Interviewer: How does the starting design, a 92-residue minibinder, sit on its target, a thioesterase family protein from Ferrovibrio?

Target: MSAPPNPYTVRRIVKWGECDPAGIVYTPRFLDWVLEAAESFFAEVVGVDWFQLNQKYGLGSPSVSVKLDFRKPIQFGQPFTIEVLVRRLSRSTITYAMRGRNGAHELCFEAELVSCIVNHAQMKSVAIPDDIRQPILAYQAATAAVLEKDAAA

Starting design: SLMEELLKEWKSRLEDLEKKIIEEDLNDAEIRILRNELDNVLVDMDNEFKFYTIFGGVEDVDEFKRRTKELKKEGLKKINDLMLKKYGRKLR

Predicted structure:
């Protein structure tokens, strides 16, 4: 299973300030985590962070849809991971599929994030440039088996 | 207008798929690639529609929504009709 490449995974520890008084993660924090995971994915897997996307390419990656499904609470002080997969890469959009797991590897949440790549000056959707598209395609090929398991489940 | 440009571009992509069905003899692997291409057009239509309605640029959002839905329905029907006629199966 864990042969390179592994699915890209963000690892975090739940902070005090991210929890409600019962010590359970406050719901809006999952949205922050999803967006941060997408940003990290872009920087580390694509090799172009969102600042470079803006400054070098004149492009943005605004979100047009976020879905979150919660399965288990996440508690203060626990390590957790967010696995990031790319469910679909179209001409102008990226659909991320993300799964959050606690330290016991239990599925705590699932997310789908859709971003549209746009020209900043014109505010128009554009085809994803090849030097951004190709790393994502390579990543999809390397992780296809994992994504197929998610679709079957 | 921006709406007319978007609808024209999306329609052109759907027509390119129709042309492949009519003009080429596709094997099973190529049909799967074509299905993925159709799905990408439909996904782009949905998400670009969302982008422009959230961030502006289209004046008549209700008309844009109506015409987008109509184009998807008509395009999918035409592609499936061509597939059924030539290959005995729907694409989607």
């Amino acid at each position: 299973m864990s042969a390179p490449p592994n699915p890209y995974t963000v690892r975090r520890i739940v902070k005090w300030g991210e929890c409600d008084p019962a010590g359970i993660v406050y719901t809006p924090r999952f949205l922050d985590w999803v967006l941060e995971a997408a940003e990290s994915f872009f920087a580390e897997v694509v090799g172009v962070d969102w600042f470079q996307l803006n400054q070098k390419y004149g492009l943005g990656s605004p979100s047009v849809s976020v879905k979150l499904d919660f399965r288990k609470p996440i508690q203060f002080g626990q390590p957790f991971t967010i696995e990031v997969l790319v469910r679909r890469l179209s001409r102008s959009t990226i659909t991320y599929a993300m799964r959050g797991r606690n330290g016991a590897h239990e599925l705590c949440f699932e997310a789908e994030l859709v971003s549209c790549i746009v020209n900043h000056a014109q505010m128009k959707s554009v085809a994803i440039p090849d030097d951004i598209r190709q790393p994502i395609l390579a990543y999809q090929a390397a992780t296809a088996a994992v994504l197929e398991k998610d679709a079957a489940a | 207008s921006l709406m007319e440009e978007l609808l024209k571009e999306w329609k052109s992509r759907l027509e390119d798929l129709e042309k492949k069905i009519i003009e080429e003899d596709l094997n099973d692997a190529e049909i799967r690639i074509l299905r993925n291409e159709l799905d990408n057009v439909l996904v782009d239509m949905d998400n670009e529609f969302k982008f422009y309605t959230i961030f502006g640029g289209v004046e008549d959002v209700d008309e844009f929504k109506r015409r987008t839905k109509e184009l998807k329905k008509e395009g999918l029907k035409k592609i499936n009709d061509l597939m059924l006629k030539k290959y005995g199966r729907k694409l989607r």

Designer: Its second helix lies across the target's strands and loops. Binder Asn36, Asp39 and Asn40 engage target Arg88, Asp44 hydrogen-bonds to the target's Ser90 to Ser92 loop, and Phe51 and Phe55 cover a hydrophobic patch around target Pro62 and Met123. All structures and binding outcomes here are computed estimates, and none has been measured.

Interviewer: Binder Asn47 rests against target Val64 and Val114. Would I regret ordering Asn47 to Gly, binding-wise?

Designer: No, predicted binding improves, and this becomes the working design. Glycine only grazes the target, but binder Lys50 now meets target Val64, and binder Asp44 gains a hydrogen bond to the target's Thr93 backbone. Removing the side chain may let the helix settle closer.

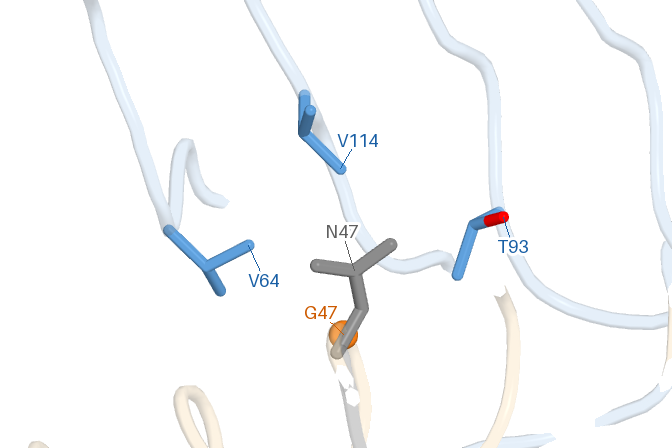
Asn47 to Gly, with the old residue gray, the new one orange, and target Val64, Thr93 and Val114 blue. Each close-up shows one of several predicted models, with close polar atoms joined by dashes; a bond that most other predictions lack is treated as absent in the text.

Interviewer: Glu48 hydrogen-bonds to target Ser92 and Ser125, Lys50 touches target Val64, and Phe51 covers target Pro62, Cys116, Val118 and Met123. True or false: Glu48 to Ile, Lys50 to Thr and Phe51 to Met together favor binding.

Designer: False; they are predicted to disfavor it. Thr50 and Met51 both touch target Val64, but Ile48 cannot hydrogen-bond to the serines. That loss may matter, though this mutant does not isolate it.

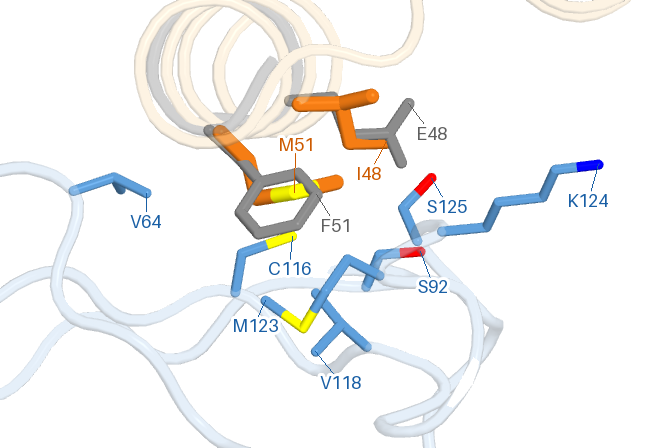
Phe51 to Met and Glu48 to Ile, with target Val64, Ser92, Val118 and Ser125.

Interviewer: On that same patch, is Phe51 to Leu expected to keep, gain or lose binding?

Designer: Likely to keep it, so the working design stands. Leucine holds target Cys116 and Val118 while trading Pro62 and Met123 for Val64 and Ser125. An aromatic ring seems dispensable here.

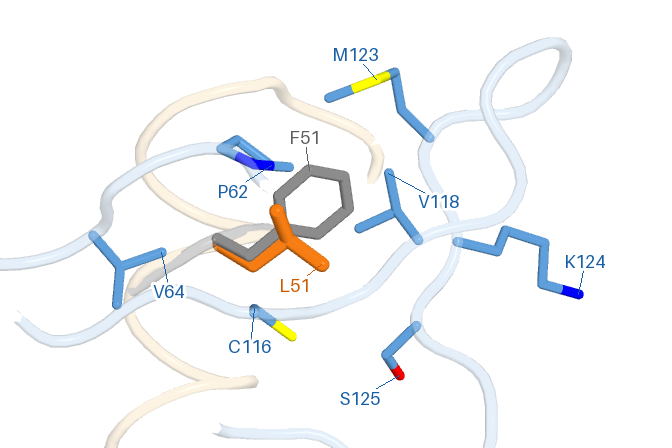
Phe51 to Leu, with target Pro62, Val64, Cys116 and Val118.

Interviewer: Take Glu48 to Asp, Phe51 to Ser and Phe55 to Met, where Phe55 leans on target Pro62 and Met123. Does this mutant retain less affinity than the working design?

Designer: Yes, far less is predicted. Asp48 bonds to target Ser125 but not Ser92, Ser51 hardly reaches the patch, and Met55 touches target Val118 and Met123. A small polar serine probably leaves the patch poorly covered, though all three replacements may contribute.

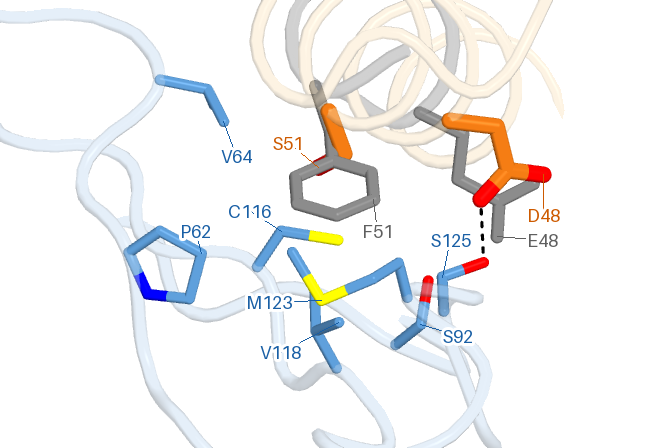
Phe51 to Ser and Glu48 to Asp, with target Ser92, Cys116, Val118 and Ser125.

Interviewer: Would Phe51 to Met alone, on the hydrophobic patch, be a gain or a loss?

Designer: Neither, as modelled, and Phe51 stays. Methionine leaves target Pro62, keeps the ring's other partners and adds Val64, Lys124 and Ser125. This suggests the earlier loss involved Glu48 to Ile or Lys50 to Thr.

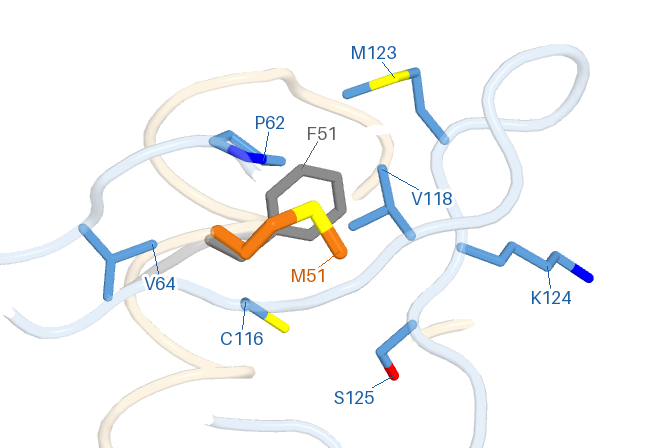
Phe51 to Met, with target Pro62, Val64, Cys116, Val118 and Met123.

Interviewer: Asn40 hydrogen-bonds to target Arg88 and touches Ser90. Hypothetically, would Asn40 to Thr make binding worse or better?

Designer: Worse, by prediction. Threonine still meets target Ser90, but the bond to Arg88 goes, as does the one from binder Asn36. The branched side chain seems to unsettle the network around that arginine.

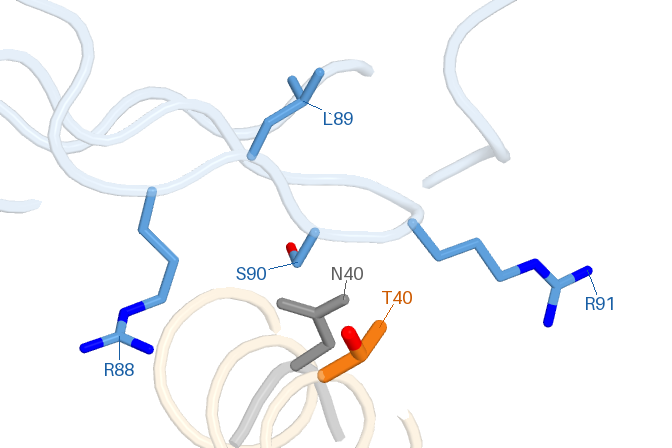
Asn40 to Thr, with target Arg88, Leu89, Ser90 and Arg91.

Interviewer: Asn36 also hydrogen-bonds to target Arg88. Is Asn36 to Asp an order I'd regret?

Designer: Not really; computed binding is about the same, and Asn36 stays. Aspartate forms a salt bridge with the arginine, perhaps worth little more than the bond it replaces.

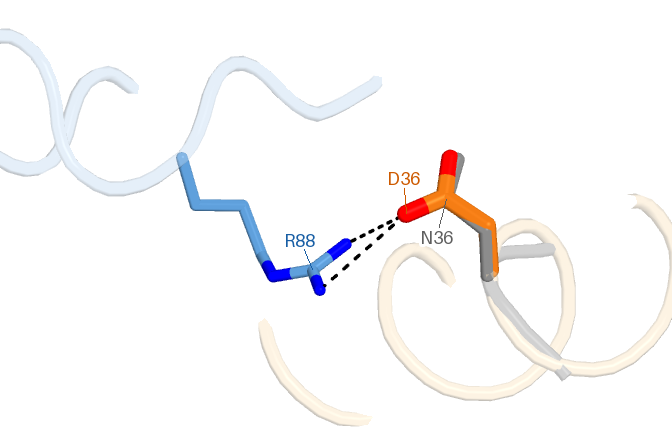
Asn36 to Asp, with target Arg88.

Interviewer: Asp44 hydrogen-bonds to target Ser90 and Ser92, and to the backbone of Arg91, Ser92 and Thr93. True or false: Asp44 to Ala favors binding.

Designer: False; predicted binding falls sharply. Alanine merely brushes the loop, and binder Asp39 loses its salt bridge to target Arg88. The Asp44 carboxylate probably anchors the helix by gathering the loop's hydroxyl and backbone donors.

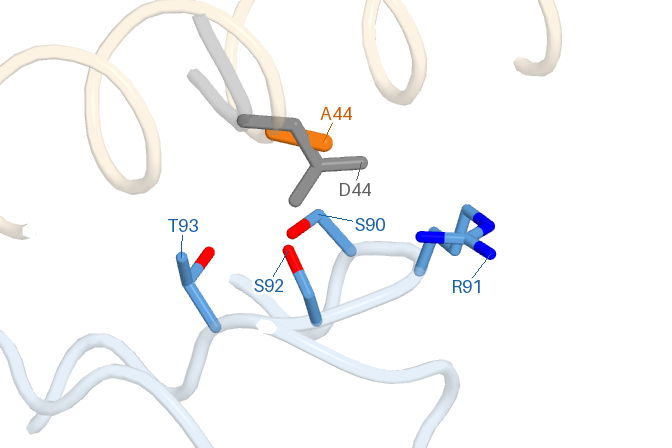
Asp44 to Ala, with target Ser90, Arg91, Ser92 and Thr93.

Interviewer: Asn40 to Trp, Asp44 to Thr and Glu48 to Thr change the partners of target Arg88, that loop and Ser125. Should I expect binding to be kept, gained or lost?

Designer: Likely lost, by a wide margin. The mutant cannot be placed reliably on the target, so its contacts are unknown. Altering so much of the polar interface plausibly removes what positions the helix.

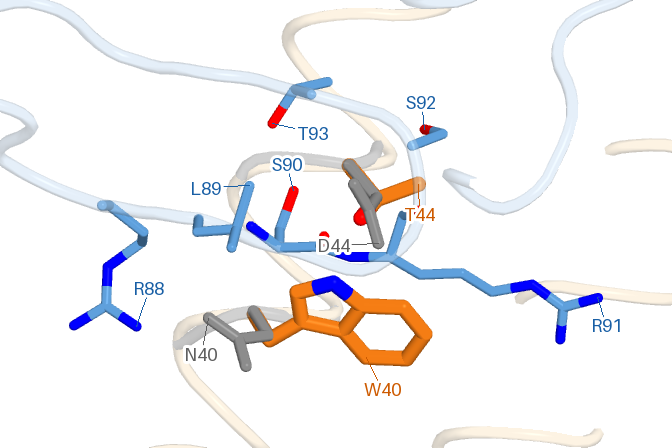
Asp44 to Thr and Asn40 to Trp, laid onto the working design's pose, with target Arg88, Ser90 and Ser92.

Interviewer: Glu9, on the first helix, only grazes target Arg91. Does Glu9 to His retain less affinity?

Designer: No, about the same is predicted, and Glu9 stays. Histidine also makes little contact with that arginine, which may be why it matters so little.

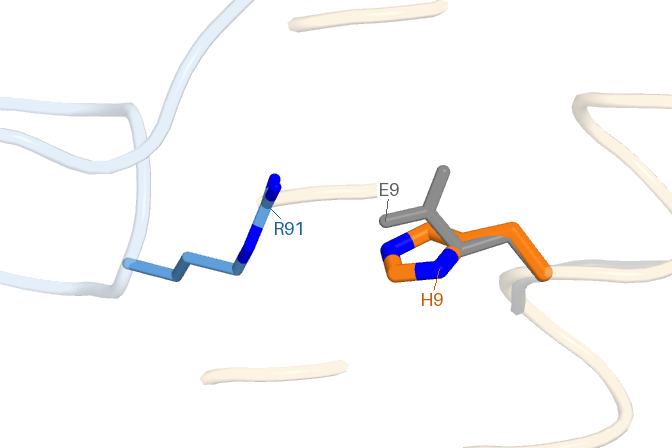
Glu9 to His, with target Arg91.

Interviewer: Back at Asn40 and its bond to target Arg88, would Asn40 to Arg be a gain or a loss?

Designer: A large predicted loss. Arg40 touches target Ser90, but binder positions 36, 39 and 40 all lose their bonds to target Arg88. Repulsion between the two positive charges is a likely cause.

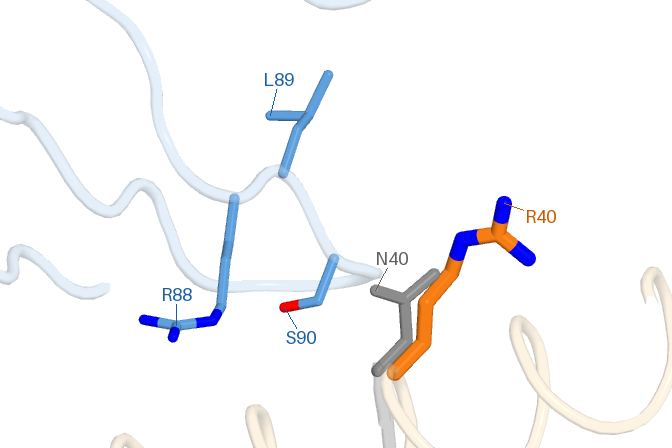
Asn40 to Arg, with target Arg88, Leu89 and Ser90.

Interviewer: Ile54 sits just within reach of target Val64. Would Ile54 to Gln make binding worse or better?

Designer: Better, as computed, so Gln54 joins Gly47 in the working design. It only skims target Ser63, and the contacts do not explain the gain.

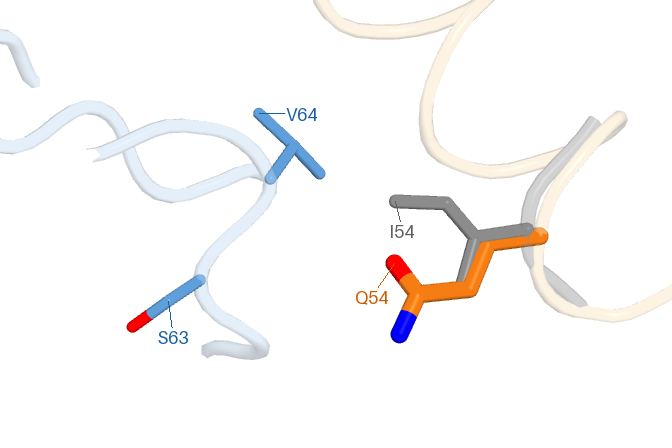
Ile54 to Gln, with target Ser63 and Val64.

Interviewer: Lys50 lies against target Val64. Would I regret ordering Lys50 to Ser?

Designer: Not really; predicted binding holds level, and Lys50 stays. Serine keeps that contact and adds a hydrogen bond to the valine's backbone, so lysine's length and charge seem unnecessary.

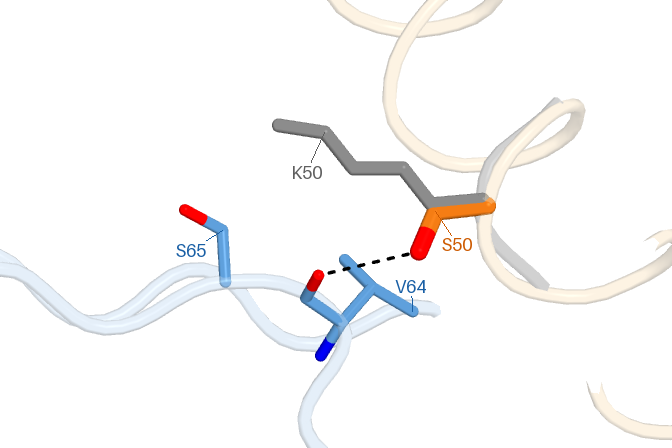
Lys50 to Ser, with target Val64 and Ser65.

Interviewer: In the working design, Glu9 now forms a salt bridge with target Arg91, binder Arg13 lies against that same arginine, and Gly47 grazes the target's strands. True or false: Glu9 to Asp, Arg13 to Glu and Gly47 to Ile favor binding.

Designer: False; modelled binding is far worse. Asp9 has no steady contact, Glu13 takes over the salt bridge, and Ile47 presses on target Val64, Thr93 and Val114. Binder Asn36 and Asp39 lose bonds to target Arg88. Bulk at 47 may displace the helix, though the effects cannot be separated.

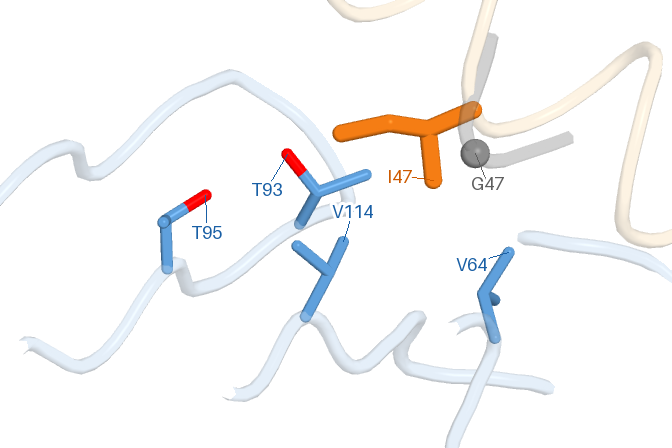
Gly47 to Ile, with target Val64, Thr93, Thr95 and Val114.

Interviewer: Consider Arg13 to Tyr beside target Arg91, Asp44 to Trp at the loop, and Gly47 to Phe over the strands. Does that mutant retain less affinity?

Designer: Yes, far less is expected. No dependable bound arrangement emerges, so I can only infer that losing the aspartate and adding large rings prevents a close fit.

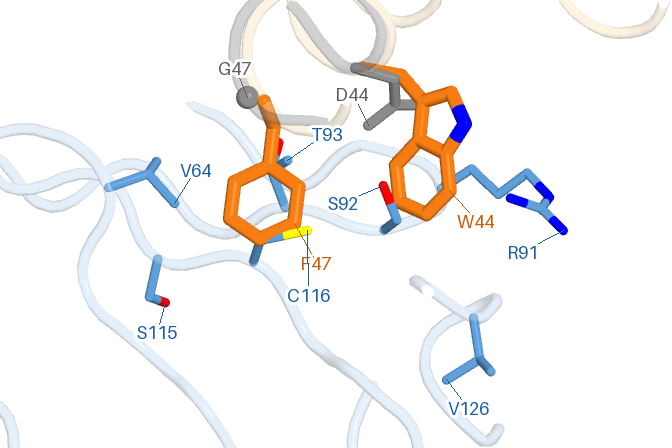
Asp44 to Trp and Gly47 to Phe, laid onto the working design's pose, with target Val64, Arg91, Ser92 and Thr93.

Interviewer: Asn36 bonds to target Arg88 through both side chain and backbone. Is Asn36 to Trp a gain or a loss?

Designer: A predicted loss. Tryptophan scarcely meets the arginine. Asparagine and aspartate both offer it a side-chain oxygen, which seems to be what this position needs.

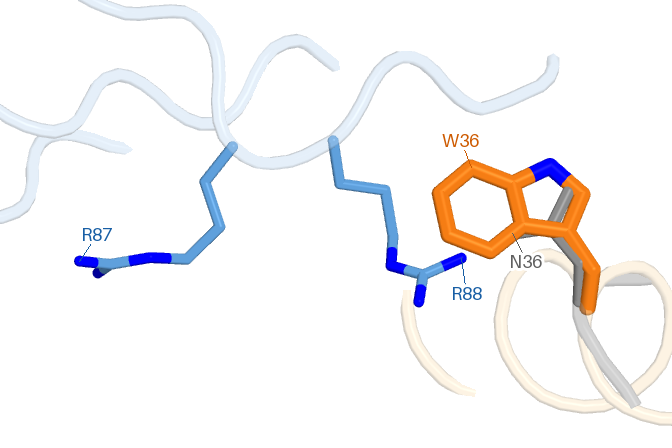
Asn36 to Trp, with target Arg87 and Arg88.

Interviewer: Target Arg88 has a salt bridge from binder Asp39, a hydrogen bond from Asn40 and a contact from Val43. Would Asp39 to Glu, Asn40 to Asp and Val43 to Ala make binding worse or better?

Designer: Better, by prediction, and all three enter the working design. Asp40 now makes the salt bridge, Glu39 simply rests against the arginine, and Ala43 makes only faint contact. Binder Glu5 loses its salt bridge to target Lys124. The negative charge may be better placed at 40, but no single replacement can take the credit.

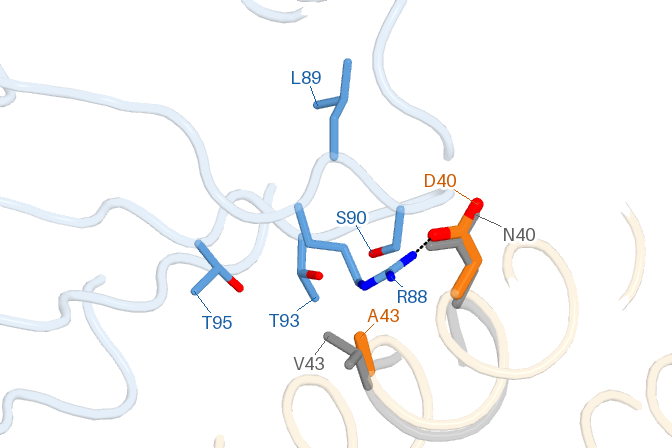
Asn40 to Asp and Val43 to Ala, with target Arg88, Ser90 and Thr93.

Interviewer: Glu9 still pairs with target Arg91. Is Glu9 to Val something I'd regret ordering?

Designer: Not really; expected binding is about unchanged, and Glu9 stays. Valine makes no lasting target contact, so that salt bridge appears to contribute little.

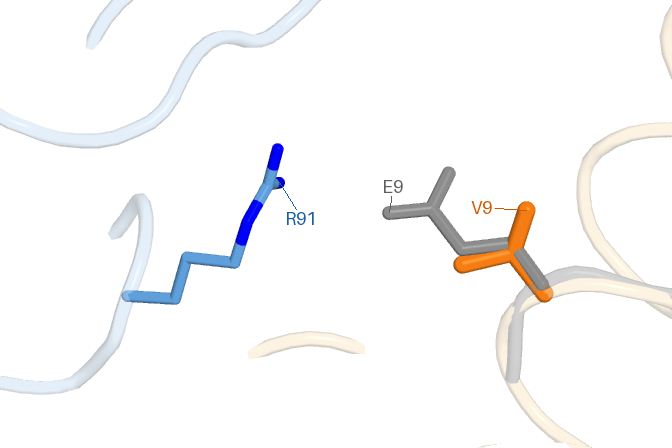
Glu9 to Val, with target Arg91.

Interviewer: Which design comes out best overall?

Designer: The one carrying Asp39 to Glu, Asn40 to Asp, Val43 to Ala, Asn47 to Gly and Ile54 to Gln. Its predicted binding is far better than the starting design's, and its interface is modelled with confidence.

Its sequence: SLMEELLKEWKSRLEDLEKKIIEEDLNDAEIRILRNELEDVLADMDGEFKFYTQFGGVEDVDEFKRRTKELKKEGLKKINDLMLKKYGRKLR

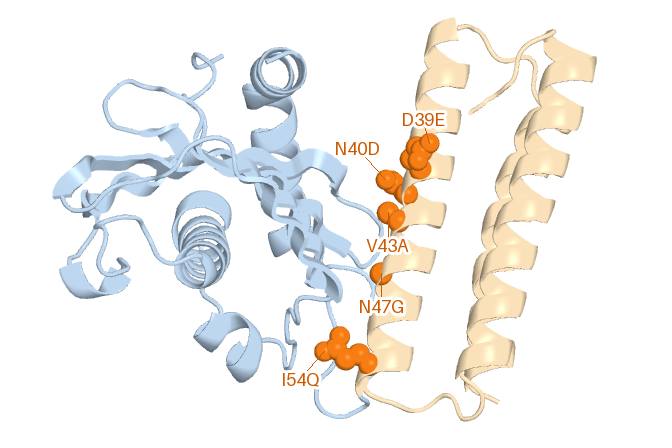
The whole final complex, with the target pale blue, the binder pale orange and side chains that differ from the start as orange spheres.

Interviewer: So what does this target want from a binder?

Designer: The predictions favor a helix with Asp44 bonded into the target's Ser90 to Ser92 loop, and side-chain oxygens facing target Arg88: asparagine or aspartate at 36, and aspartate at 40, favored together with Glu39 and Ala43. They favor glycine at 47, glutamine at 54, and a sizeable hydrophobic residue at 51, whether phenylalanine, leucine or methionine. Binder Glu48 and Tyr52 bond to target Ser125, and binder Phe55 helps cover the hydrophobic patch, though none is varied alone. Positions 9 and 50 look tolerant.

They disfavor removing the carboxylate at 44, threonine or especially arginine at 40, and tryptophan at 36. Combined replacements also caution, less directly, against bulk at 47, a small polar residue at 51 and giving up Glu48.